# Side-chain replacements in a minibinder against an HU family DNA-binding protein

A phenylalanine on a β-strand, flanked in sequence by two histidines, was the landmark of this site, which also took in neighbouring strands, helices and a loop. The target was an HU family DNA-binding protein from Eubacteriales, and the binder was a 63-residue minibinder. Every structure and every effect on binding described here was computed, and none was measured.

Target sequence: MSKEKHDHGFTIWRAIERVWRREDNAYTKKSIENILKMYAEECLRALMEGEKVSIKGVGTIRPTIVRTSHCGLATMKDKEGELRTFVRLHFHTNDLFKKSLKERLSKNMEKGIHGLKGEDECLEQ

Starting binder sequence: NSIDKDGTVTLELPLSEPVTPKRIQRAFEQMFKEVEKNGESEQIRLNLRIAYMMHQFDFGVEQ

Each trial made one or more replacements in the template, meaning the best design up to that point. The first template was the starting design, which could not be placed reliably on the target.

## 1. Phenylalanine 32 to methionine

Predicted binding held with the replacement of phenylalanine 32 by methionine. The flexible side chain, in the binder's first helix, found no consistent partner on the target, and the template was unchanged.

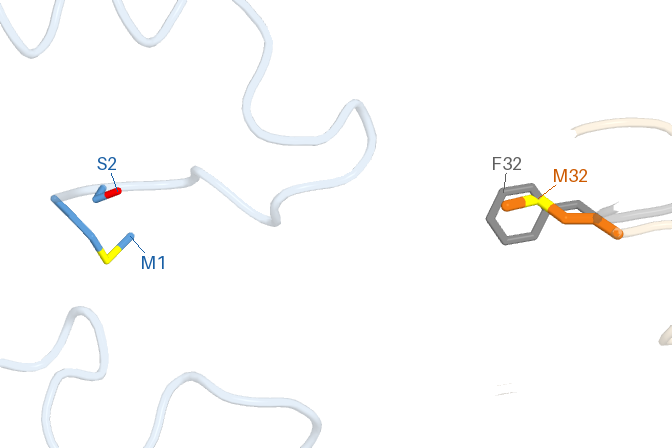
Phenylalanine 32 to methionine, with the old side chain in gray, the new one in orange, and target Met1 and Ser2 in blue. Dashes in these pictures mark polar contacts in a single prediction; the description keeps to bonds found in a majority of the models.

## 2. Valine 9 to isoleucine and glutamate 29 to glutamine

It seemed that valine 9 to isoleucine and glutamate 29 to glutamine left predicted affinity where it was. With an extra carbon on the binder's second strand and one charge fewer on its first helix, the binding mode remained uncertain. Neither replacement was kept.

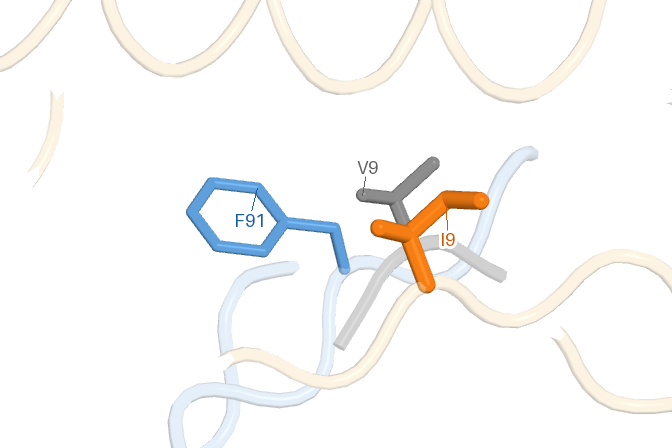
Valine 9 to isoleucine, shown with target Phe91.

## 3. Proline 14 to asparagine

Proline 14 to asparagine made no difference to modelled complex formation. Removing the proline ring can free the backbone, here in the second strand, but the binder still had no settled position, and the template stood.

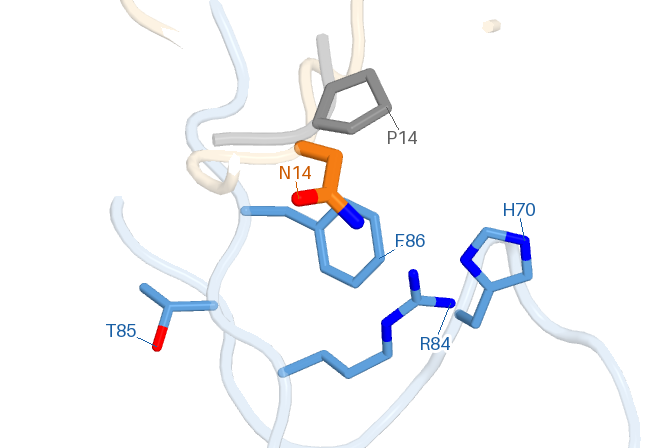
Proline 14 to asparagine, shown with target His70, Arg84, Thr85 and Phe86.

## 4. Lysine 5 to aspartate and phenylalanine 28 to alanine

With lysine 5 to aspartate and phenylalanine 28 to alanine, predicted binding weakened, and both were dropped. One reversed a loop charge and the other stripped an aromatic ring from the first helix. Either could have been responsible, and there were no reliable contacts to explain the loss.

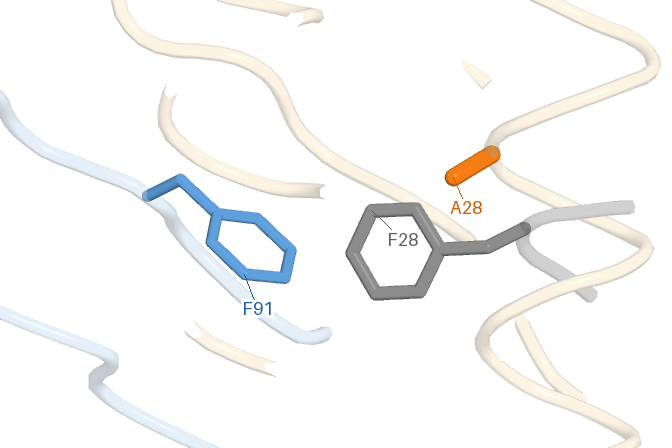
Phenylalanine 28 to alanine, shown with target Phe91.

## 5. Aspartate 6 to tryptophan

With aspartate 6 to tryptophan, the design was expected to rank alongside the template as a binder. The new loop residue made a backbone hydrogen bond to target Lys98, but this brought no evident advantage, and the replacement was set aside.

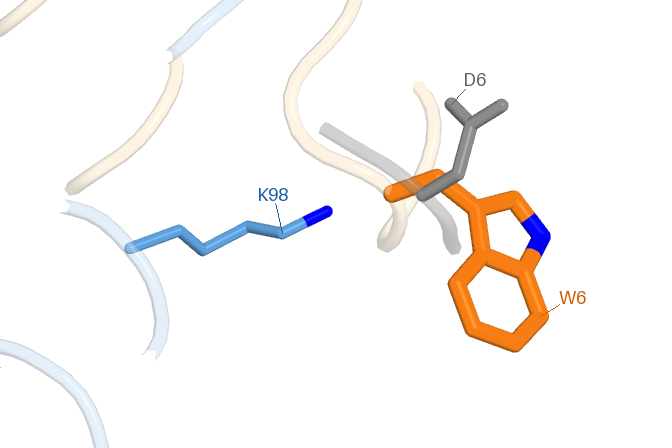
Aspartate 6 to tryptophan, shown with target Lys98.

## 6. Isoleucine 50 to threonine

Modelled binding held with isoleucine 50 to threonine. The smaller, more polar side chain in the second helix lay against target Thr93 and Phe97. The template offered no dependable contacts for comparison and stayed as it was.

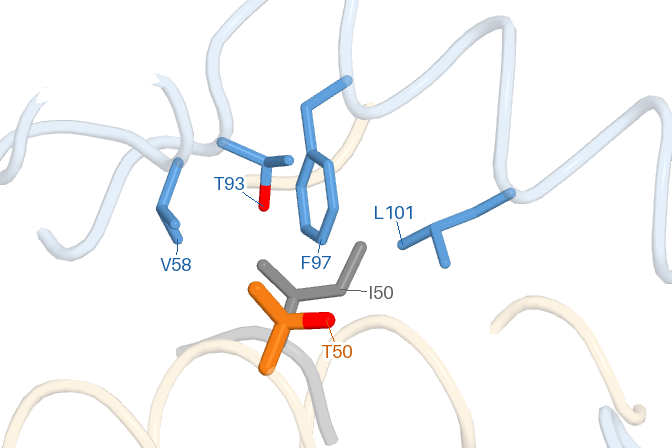
Isoleucine 50 to threonine, shown with target Val58, Thr93, Phe97 and Leu101.

## 7. Phenylalanine 32 to tyrosine and phenylalanine 57 to methionine

Phenylalanine 32 to tyrosine and phenylalanine 57 to methionine appeared to leave computed affinity unchanged. Adding a hydroxyl in the first helix and removing a ring from the second did not resolve how the binder docked, and the pair was not adopted.

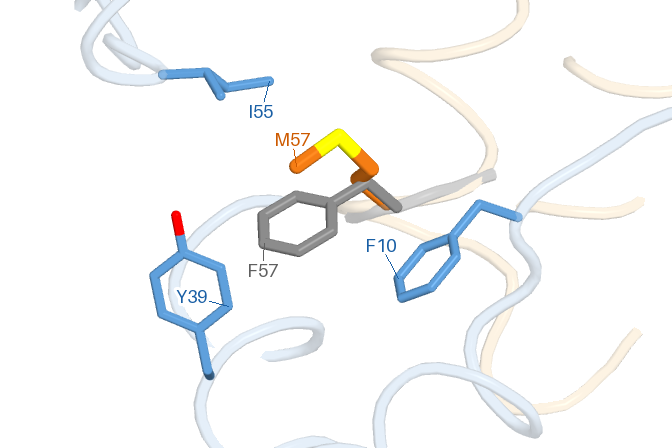
Phenylalanine 57 to methionine, shown with target Phe10, Tyr39 and Ile55.

## 8. Proline 14 to threonine

Proline 14 to threonine had no appreciable consequence for predicted complex formation. Threonine generally suits strands, yet like asparagine it left the binder's placement in doubt. The template kept its proline.

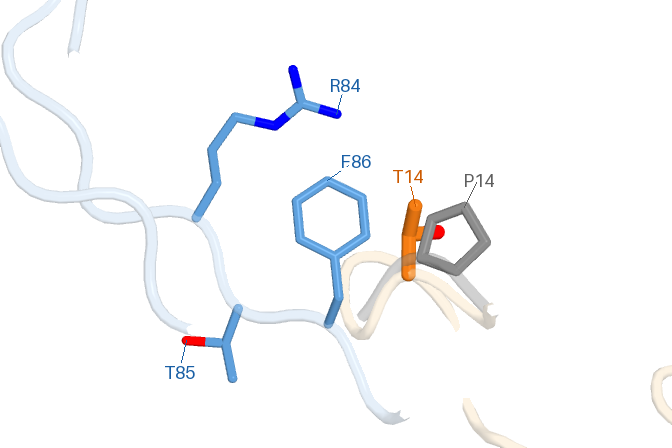
Proline 14 to threonine, shown with target Arg84, Thr85 and Phe86.

## 9. Aspartate 58 to leucine

With aspartate 58 to leucine, predicted binding improved greatly, and this design became the template. The binder now took a defined position, with Leu58 of its second helix resting against target Tyr39 and Ile55.

Burying a carboxylate against such nonpolar side chains costs it its surrounding water and offers no countercharge. Leucine is similarly branched but hydrophobic, so it probably removed that penalty and let the helix settle onto the target.

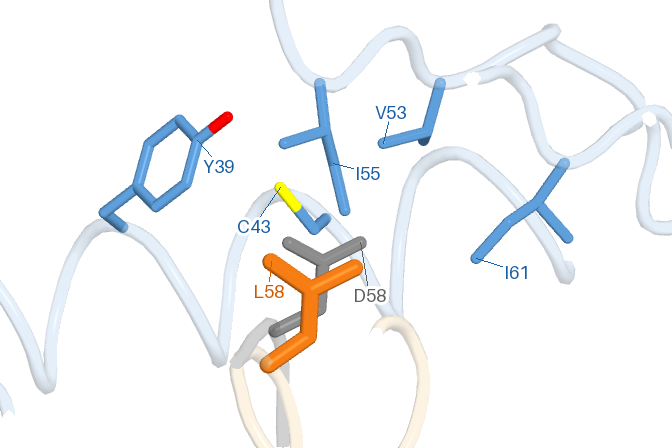
Aspartate 58 to leucine, shown with target Tyr39, Cys43, Val53, Ile55 and Ile61.

## 10. Leucine 46 to tryptophan and asparagine 47 to tyrosine

With leucine 46 to tryptophan and asparagine 47 to tyrosine, the design ranked level with the template in predicted binding. In the second helix, Leu46 had touched target Leu101 and Lys102, whereas tryptophan reached Leu101, Leu105 and Leu116. Binder Asn47 had hydrogen-bonded to target Lys98, whereas tyrosine leaned on Lys98 and Leu101.

Elsewhere, binder Gly7 gained a backbone hydrogen bond with target Thr93, while binder Val61 lost target Ile12. Gains and losses may have cancelled, and the pair was not kept.

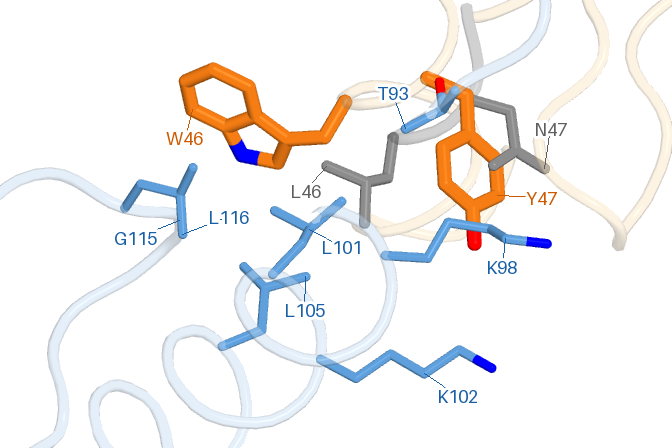
Leucine 46 to tryptophan and asparagine 47 to tyrosine, shown with target Thr93, Lys98, Leu101, Lys102, Leu105 and Leu116.

## 11. Valine 61 to lysine

Computed binding held with valine 61 to lysine. The valine, in the binder's tail, had sat against target Ile12, while lysine only grazed target Trp13. Binder Met54 also lost contact with target Ile61. These contacts apparently mattered little here, and the template was retained.

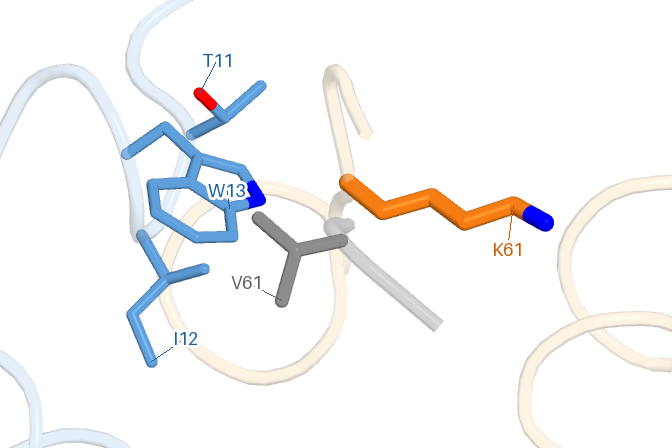
Valine 61 to lysine, shown with target Thr11, Ile12 and Trp13.

## 12. Leucine 11 to tyrosine

Leucine 11 to tyrosine left predicted affinity far lower and was rejected. In the binder's second strand, Leu11 had paired its backbone with target Leu89 and pressed its side chain against target Phe91. With tyrosine, the complex no longer had a reliable arrangement. The longer, rigid ring and its hydroxyl probably did not fit, disrupting the strand pairing as well.

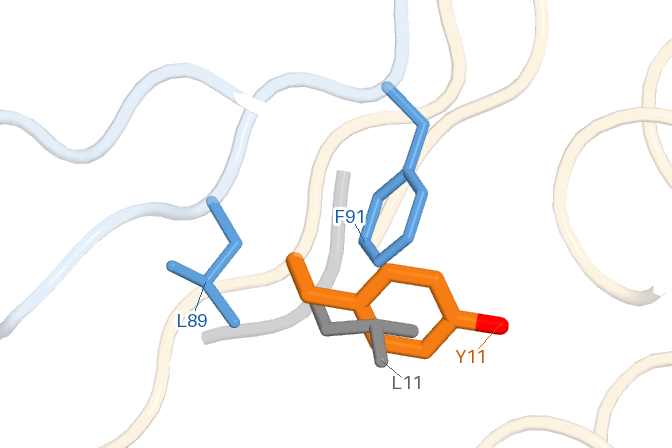
Leucine 11 to tyrosine, shown with target Leu89 and Phe91.

## 13. Valine 61 to isoleucine

Valine 61 to isoleucine made no difference to computed complex formation. Both side chains met target Ile12, so the extra carbon found no new partner. Together with the lysine result, this suggested a tolerant position, and valine stayed.

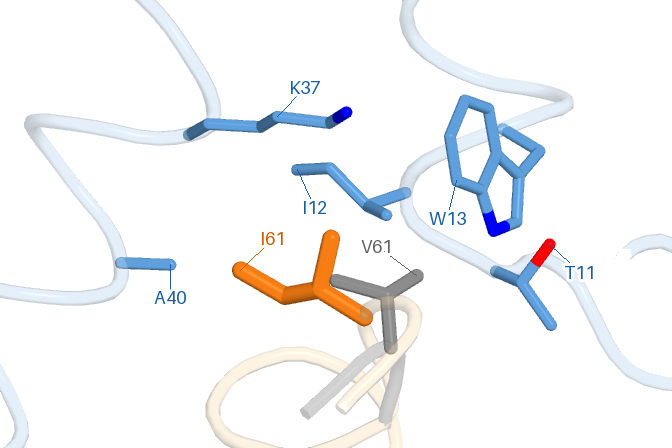
Valine 61 to isoleucine, shown with target Thr11, Ile12, Trp13, Lys37 and Ala40.

## 14. Glutamine 43 to aspartate and phenylalanine 57 to methionine

With glutamine 43 to aspartate and phenylalanine 57 to methionine, predicted binding improved, and both entered the template. In the second helix, Gln43 had only brushed target Lys98 and Lys102, whereas aspartate formed salt bridges with both. Binder Met57 lay on target Ile55, as the phenylalanine had. Binder Leu46 gained contact with target Lys98, and binder Met54 lost target Ile61.

Charge pairing was a plausible source of the gain. However, neither replacement was tested alone, and the earlier neutral result with Met57 came in a design without a defined binding mode, so the credit belonged to the pair.

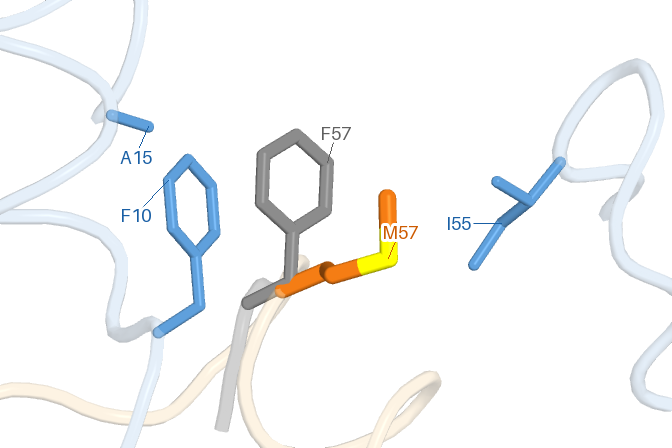
Phenylalanine 57 to methionine, shown with target Phe10, Ala15 and Ile55.

## 15. Glutamine 56 to tryptophan

With glutamine 56 to tryptophan, the design was predicted to rank above the template as a binder, and it took over that role. Gln56, late in the second helix, had contacted target Thr11, while the indole covered both Thr11 and Ile12. Binder Val61 also gained target Leu36 and Lys37. The broader nonpolar contact probably outweighed any repulsion from binder Glu62, which now lay near target Glu41.

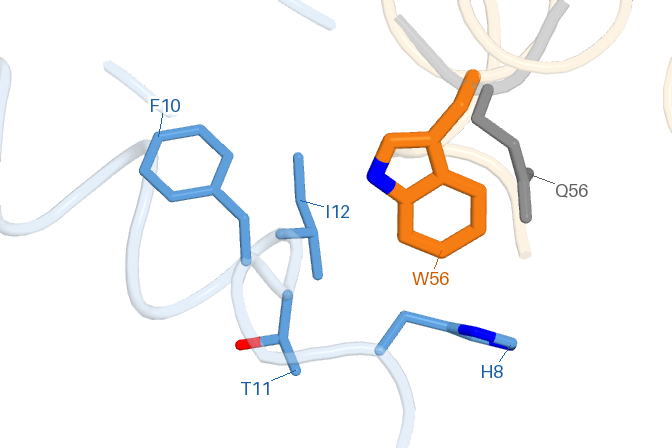
Glutamine 56 to tryptophan, shown with target His8, Phe10, Thr11 and Ile12.

## 16. Phenylalanine 59 to tyrosine

Modelled binding with phenylalanine 59 to tyrosine worsened sharply, and the replacement was discarded. Phe59, in the second helix, had nestled among target Ala40, Cys43, Leu44 and Leu47. Tyrosine kept Ala40 and Leu44 and hydrogen-bonded to the Leu44 backbone, but lost the other two.

Binder Leu58 picked up target Cys43, while binder Glu12 and Val61 lost target Phe86 and Leu36, respectively. The hydroxyl likely displaced the ring from a snug hydrophobic pocket, at a cost the hydrogen bond could not repay.

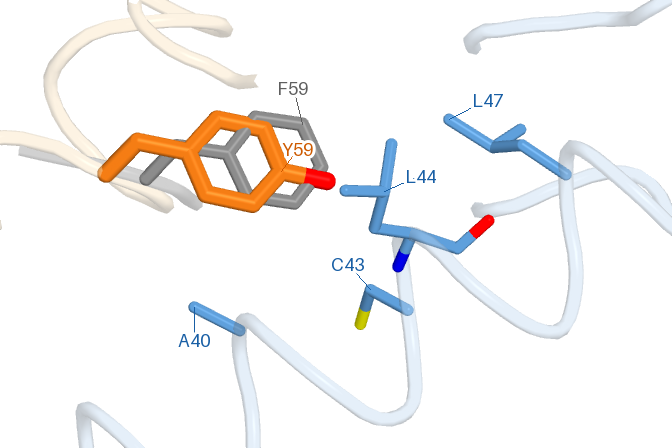
Phenylalanine 59 to tyrosine, shown with target Ala40, Cys43, Leu44 and Leu47.

## The best design and what the target wanted

The best design came from trial 15 and ranked far above the start, with a confidently predicted interface. It carried glutamine 43 to aspartate, glutamine 56 to tryptophan, phenylalanine 57 to methionine and aspartate 58 to leucine.

Final binder sequence: NSIDKDGTVTLELPLSEPVTPKRIQRAFEQMFKEVEKNGESEDIRLNLRIAYMMHWMLFGVEQ

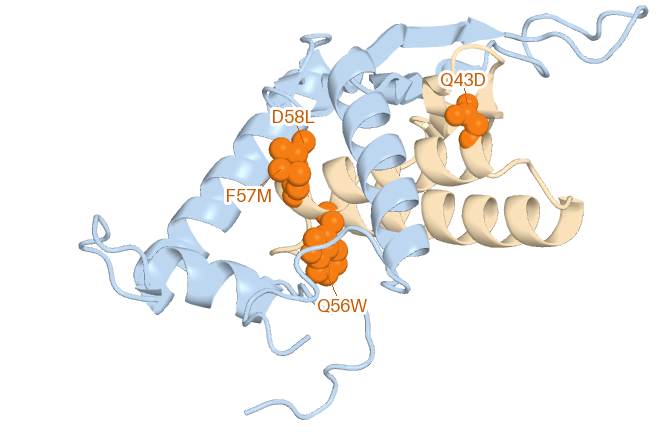
The whole final complex, with the target in pale blue, the binder in pale orange and the side chains that differ from the start as orange spheres.

The predictions favored, above all, a hydrophobic face at the end of the binder's second helix. Leu58 met target Tyr39, Val53 and Ile55, and Phe59 occupied the pocket lined by target Ala40, Cys43, Leu44 and Leu47. A large aromatic at binder position 56 was favored over target Thr11 and Ile12. Binder Ile50, Met53 and Met54 extended this face toward target Phe91 and Phe97, although no trial established their individual importance.

The modelled interface also rested on strand pairing, with binder Val9, Leu11, Leu13 and Leu15 bonded through the backbone to target Phe91, Leu89, Val87 and Thr85, respectively. Leucine suited binder position 11 beside target Phe91. An aspartate at binder position 43, facing target Lys98 and Lys102, was favored in combination with methionine at position 57.

The predictions tolerated change at binder position 61 and paired aromatics at 46 and 47, without rewarding either. They argued strongly against aspartate at 58 and against tyrosine at 11 or 59, where charge, extra bulk or a hydroxyl appeared to conflict with close nonpolar packing.